User: Which surface of this bacterial DsrE family protein does the nanobody cover?

The target sequence is MISLFLFFILPSFSFAQTSKNLTTASPKDTLVVLWTSGDVEVAEKVALMYTHAAAKNKWFDKVILIVWGPSANLLANNEKLQEKIKSMIADGIHVQACIVCANSYGVAGKLKELDIEVLGMGKPLTAYLKKGYSQLTF

The starting nanobody is QVQLQESGGGLVEAGGSLRLSCLGSGLISRVHAVGWFRQAPGKEREFVASILWIGGRTNYADSVKGRFTISRDNAKNTVYLQMSSLKPEDTAVYYCAGETPLLDLVWGQGTQVTVSS

The predicted pose of the binder on its target:
């Protein structure tokens, strides 16, 4: 004869400030494109073409392009791609570049002139991935 | 870093209209959404309206639906709040906020709106 009293304590949720995002999108509605290749054909035919189309056609609510590696040097030295990047920014794409990589090519100043946010990218990219954002690498 | 600056506040009669502007220094495209909040004296800051930077999808607090319109001009790096049919209870400091990719808010300094009866 064993009497078992189970006390279920419901967790009390204190009403902390419930900051909602300004948007109601799921994490999958944010696209992060990591553009690394220094190949101009990859840039023109795939990486920048898809990224720009995704924003213009509203396939994603938010689009981030990260210029990291040989792509930084390619972009800084190619006026056609620079004009493409300007139009992508005008269409609301957030363009970022890794400062360490940009400095190693000596192009950080040029990328800033293109209105690219130049910063340490390790922590931001890690946070994007942990938030579950959609990701492509070229 | 994005910095936001509000303008267009002032004194307006009840039933009147006012347009607020939120200018992003450099690149408002670095925030993914822009919103307006307001704070009346002795009250908590409350959401008013928001707009996605890419798709332009909008959201409004129930208290302003049909009276306020949020819009953007990407070429000018500017977001607008058109306020119509203003009431004395709309009197507040209005703040522009930008949502970063990390879902933090970047705040402007605020602009006073005063609606007289």
């Amino acid at each position: 004869m064993i009497s078992l009293f189970l006390f279920f304590i419901l967790p009390s949720f204190s009403f902390a400030q419930t900051s909602k995002n300004l948007t109601t999108a799921s994490p999958k509605d944010t696209l992060v494109v990591l553009w690394t290749s220094g190949d101009v054909e990859v840039a023109e035919k795939v990486a920048l073409m898809y990224t720009h189309a995704a924003a213009k056609n509203k396939w994603f609510d938010k689009v981030i392009l990260i210029v990291w590696g040989p792509s930084a040097n390619l972009l800084a030295n190619n006026e056609k791609l620079q004009e493409k990047i300007k139009s992508m920014i005008a269409d609301g794409i957030h363009v970022q570049a890794c400062i360490v990589c940009a400095n190693s090519y000596g192009v950080a100043g040029k990328l800033k002139e293109l209105d690219i946010e130049v910063l340490g990218m390790g922590k931001p990219l890690t946070a994007y991935l942990k938030k579950g954002y959609s990701q492509l690498t070229f | 870093q994005v910095q936001l600056q509000e303008s267009g506040g002032g004194l307006v009669e009840a039933g009147g209209s006012l347009r607020l502007s939120c200018l992003g220094s450099g690149l408002i495209s670095r925030v993914h959404a822009v919103g307006w909040f307001r704070q009346a004296p002795g009250k908590e800051r409350e959401f008013v309206a928001s707009i996605l930077w890419i798709g332009g999808r909008t959201n409004y607090a129930d208290s302003v639906k049909g009276r306020f319109t949020i819009s953007r001009d990407n070429a000018k790096n500017t977001v607008y709040l058109q306020m119509s049919s203003l009431k004395p209870e709309d009197t507040a400091v209005y703040y522009c906020a930008g949502e970063t990719p990390l879902l933090d808010l970047v705040w402007g300094q605020g602009t006073q709106v005063t609606v007289s009866s």

Model: It covers a patch of strand residues, including the target's Lys62, Ile64, His94 and Glu117, flanked by a loop carrying Leu22 and a helix carrying Tyr128 and Lys131. Numbering runs sequentially along each chain, without an antibody scheme. All structures and outcomes here come from computation, and none is measured experimentally.

User: The first trial is V34M. What happens?

Model: It is predicted to be strongly deleterious. Val34, in CDR1, only grazes the target's Leu22, and methionine leaves no reliable binding pose. The longer side chain may disturb the nanobody's own packing.

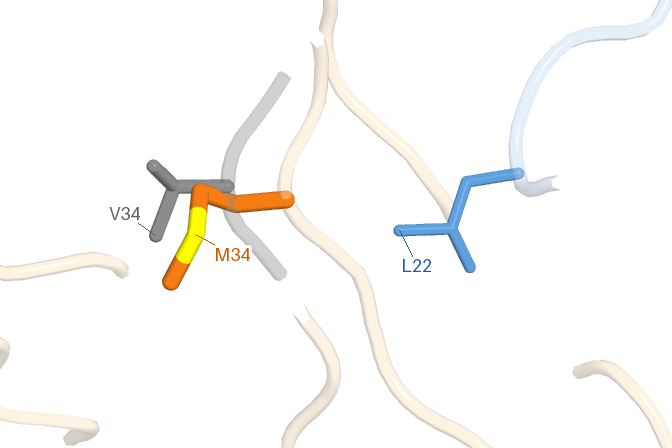
V34M near the target's Leu22, with the old side chain gray, the new one orange and target residues blue. Each close-up shows one of several predicted models, with close polar atoms joined by dashes; the discussion ignores those that don't recur across predictions.

User: What about G35F/P101Y?

Model: The pair ranks far lower. Gly35 of CDR1 skims the target's Leu22, while Pro101 of CDR3 rests against Ile64, His94 and Tyr128. With both aromatic rings present, no dependable complex emerges, and either could be responsible.

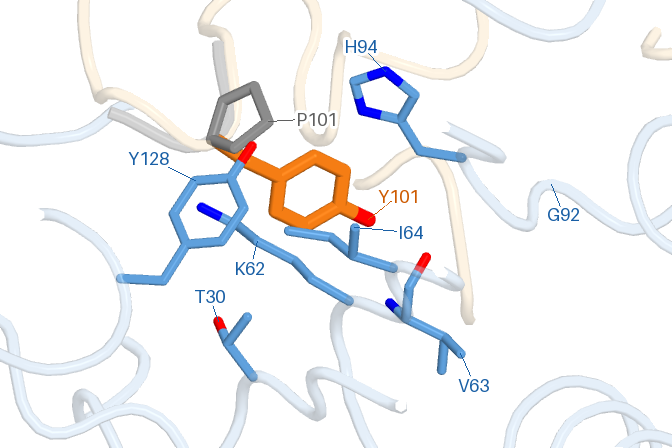
P101Y laid onto the earlier pose, near the target's Ile64, His94 and Tyr128.

User: And G35D/L52V?

Model: A large predicted loss, without a trustworthy pose. Aspartate puts a charge near the target's hydrophobic Leu22, and valine shortens a CDR2 side chain that lies against Thr23 and Asp61. Their effects cannot be separated.

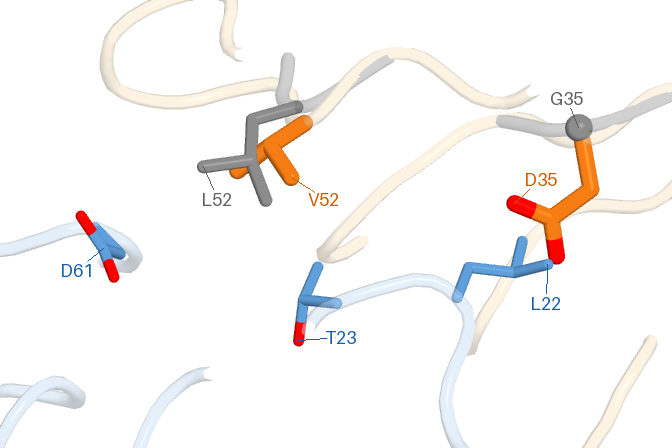
G35D/L52V laid onto the earlier pose, with the target's Leu22, Thr23 and Asp61.

User: How does R30S/L103D fare?

Model: It outperforms the start in silico and becomes the working design. In CDR3, Leu103 hardly engages the target, whereas Asp103 forms a salt bridge with its Lys62 and a hydrogen bond to Tyr133. In CDR1, Ser30 gives up Arg30's contact with the target's Glu117 and only brushes His94. An acid beside a lysine plausibly explains the gain, although neither mutation is tried alone.

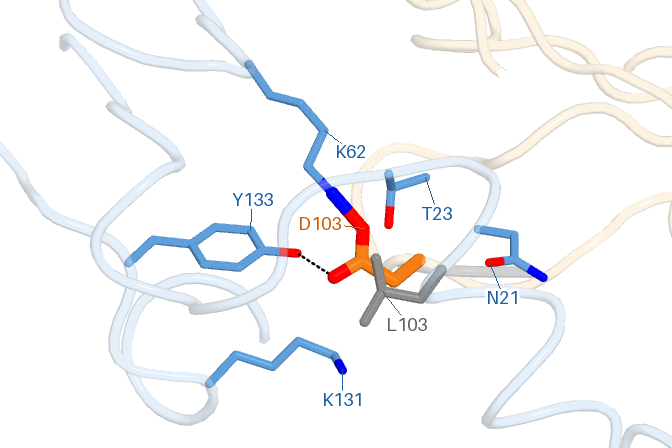
L103D among the target's Lys62, Lys131 and Tyr133.

User: What does S29D/L105Y do on that background?

Model: It is much less likely to bind, by the model. Ser29 of CDR1 has a backbone hydrogen bond to the target's His94, and Leu105 of CDR3 leans on Leu22. The variant has no convincing pose, so the added charge and the added bulk both remain suspects.

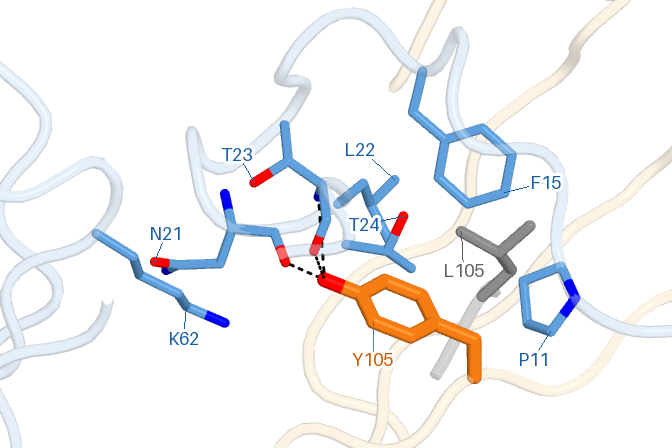
L105Y near the target's Asn21, Leu22 and Thr23.

User: And P101L?

Model: It is predicted to be beneficial and joins the working design. Leucine keeps proline's contact with the target's His94 and its backbone hydrogen bond to Tyr133, trades Tyr128 for Ile64, and adds a backbone hydrogen bond to Lys62. A flexible aliphatic residue probably settles onto these strands better than a rigid ring, even though the binder's Glu99 loses its salt bridge to Lys62.

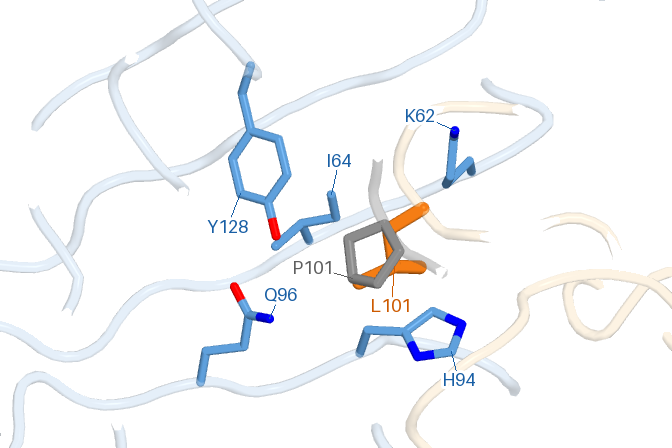
P101L beside the target's Lys62, Ile64, His94 and Tyr128.

User: What comes of R57Y/L102Y?

Model: It underperforms badly in silico. Arg57 of CDR2 forms a salt bridge with the target's Asp61, and Leu102 of CDR3 nestles against Ala127, Tyr128 and Lys131. The tyrosines remove a charge and enlarge a packed side chain, and no reliable pose remains.

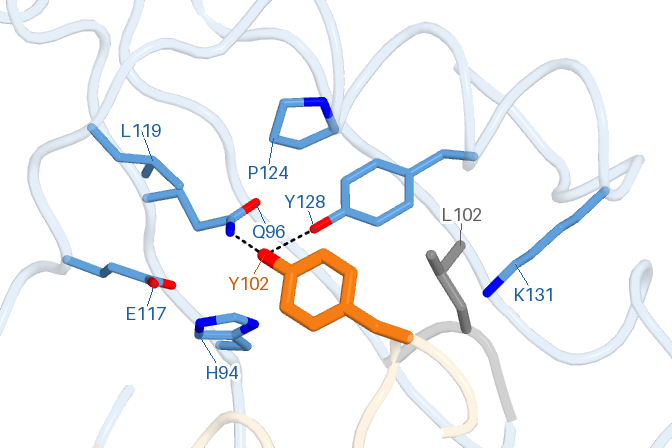
L102Y near the target's Pro124, Tyr128 and Lys131.

User: How about E99R?

Model: It ranks far below the working design. Glu99, in CDR3, touches the target's Leu22 and hydrogen-bonds to Thr23. Arginine contacts both but loses those hydrogen bonds. The pose also shifts, costing the binder's Leu101 its bond to Lys62, so the charge reversal seems poorly accommodated in this setting.

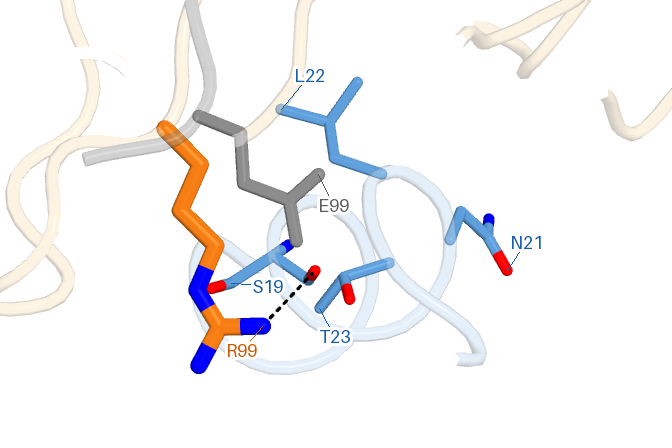
E99R beside the target's Asn21, Leu22 and Thr23.

User: And V31F?

Model: The predicted loss is large. Val31 of CDR1 has a backbone hydrogen bond to the target's His94, which phenylalanine scarcely reaches. Since the bond uses the backbone, the ring may act indirectly by reshaping the loop.

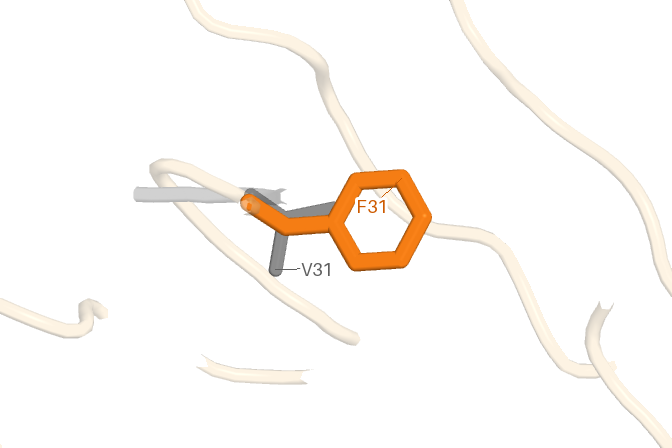
V31F, with no target residue close enough to be drawn.

User: What about G35Q/R57K?

Model: It ranks much lower. The pose moves, and neither new residue holds a lasting contact with the target. Lysine preserves the binder's positive charge at position 57, yet the salt bridge to Asp61 disappears, perhaps because of the shift.

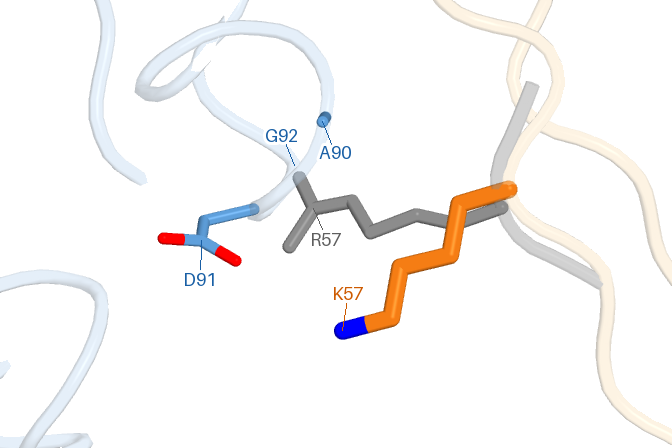
R57K, with the old binder laid onto the new pose, near the target's Ala90, Asp91 and Gly92.

User: What does G35A do alone?

Model: It is predicted to be strongly deleterious. Glycine's faint contact with the target's Leu22 goes, and alanine makes no stable one. That hardly explains so large a loss; the nanobody may lack room for even a methyl group here.

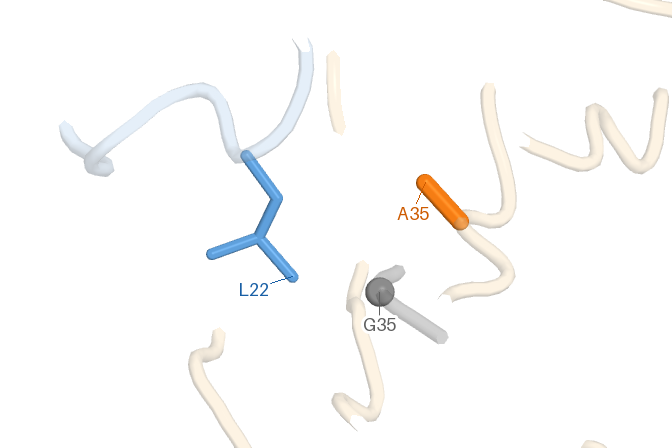
G35A near the target's Leu22.

User: And L52S/W53S?

Model: The pair underperforms in silico. In CDR2, Ser52 loses leucine's contact with the target's Thr23, and Ser53 only skims Asp91 and Gly92, where tryptophan packs against Gly92. The binder's Asp103 also loses its bond to Tyr133. Shrinking both neighbours may remove too much packing surface.

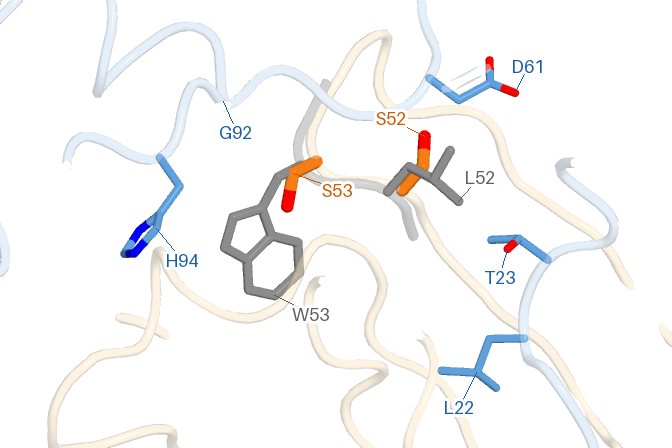
L52S/W53S with the target's Thr23, Asp61, Gly92 and His94.

User: How does R57Y fare by itself?

Model: It is far less likely to bind, by the model. Tyrosine keeps arginine's contact with the target's Lys58 but cannot form the salt bridge with Asp61. That suggests the charge pair matters in this design, and this mutation could suffice to explain the R57Y/L102Y result.

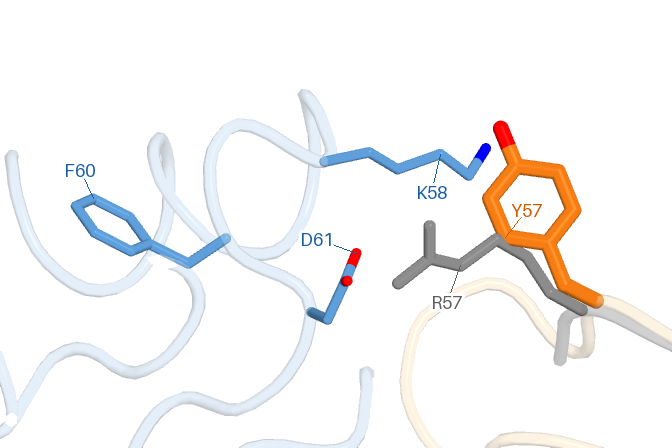
R57Y beside the target's Lys58, Phe60 and Asp61.

User: And G35W?

Model: It ranks far lower. The nanobody adopts a different pose, with no persistent target contact from tryptophan. Every replacement tried for the binder's Gly35 accompanies a large predicted loss, consistent with a site that has no space for a side chain.

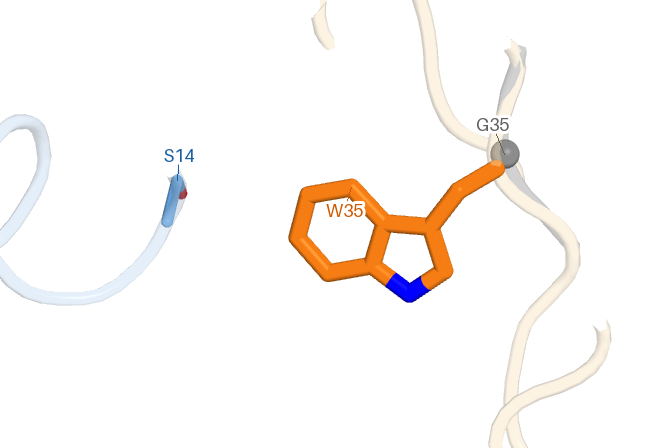
G35W, with the old binder laid onto the new pose, near the target's Ser14.

User: What about S50I/L102E?

Model: Another large predicted loss, with no credible pose. Isoleucine enlarges a CDR2 residue at the fringe of the target's Leu22. Glutamate could in principle pair with Lys131, but it replaces a leucine suited to Ala127 and Tyr128. Either change could be the cause.

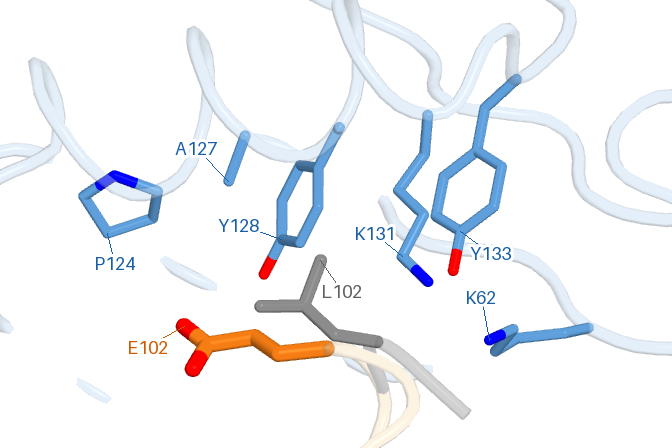
L102E laid onto the earlier pose, near the target's Ala127, Tyr128 and Lys131.

User: And W53S/E99R?

Model: The combination ranks higher and becomes the working design. Ser53 keeps tryptophan's contact with the target's Gly92 and adds a hydrogen bond to His94. Arg99 exchanges glutamate's bonds to Thr23 for one to the Leu22 backbone, and lies along Leu22 and Thr24. CDR1 gains contacts with the target's Glu117 and Leu119, while the binder's Asp103 loses its bond to Tyr133. Since E99R alone is strongly deleterious in the model, the smaller residue at 53 may allow a seating that suits arginine. W53S is never tried alone, so its own share is unknown.

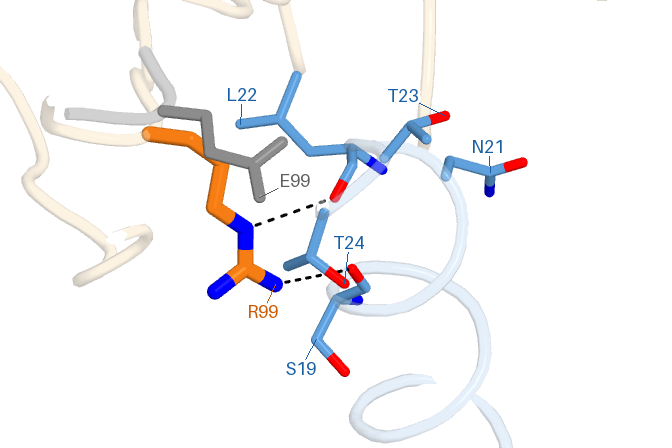
E99R beside the target's Leu22, Thr23 and Thr24.

User: Which design is best overall, and what does this target want from a binder?

Model: The best carries R30S/W53S/E99R/P101L/L103D. It ranks far above the start and has a confidently predicted interface.

Its sequence is QVQLQESGGGLVEAGGSLRLSCLGSGLISSVHAVGWFRQAPGKEREFVASILSIGGRTNYADSVKGRFTISRDNAKNTVYLQMSSLKPEDTAVYYCAGRTLLDDLVWGQGTQVTVSS

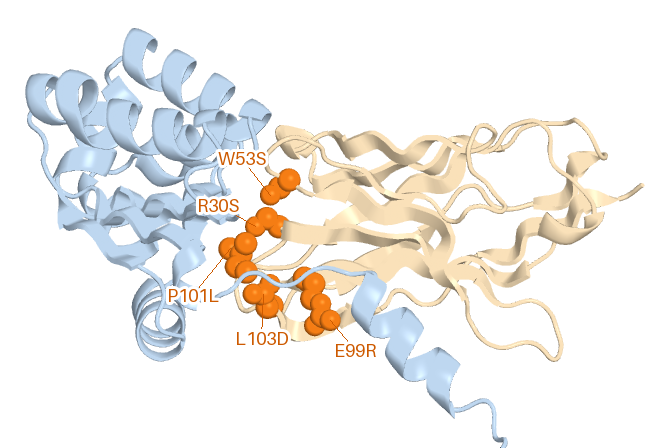
The final complex, with the target pale blue, the binder pale orange and side chains that differ from the start as orange spheres.

The predictions favor a CDR3 that combines aliphatic packing with a well-placed acid: Leu101 against the target's Ile64, His94 and Tyr128, Leu102 against Ala127, Tyr128 and Lys131, and Asp103 paired with Lys62. Arg99 suits the target's Leu22 loop, but only alongside Ser53 in these trials.

Elsewhere, the binder's Ser29 and Ser30 hydrogen-bond to the target's Glu117, Ser53 bonds to His94, and Ile54 supplies hydrophobic packing around Ala55 and Val63.

The predictions argue against any side chain at binder position 35 and against bulkier residues at 31 and 34, although these positions have little direct contact with the target. They also favor keeping the binder's Arg57, with the caveat that its salt bridge to Asp61 is not among the final design's contacts.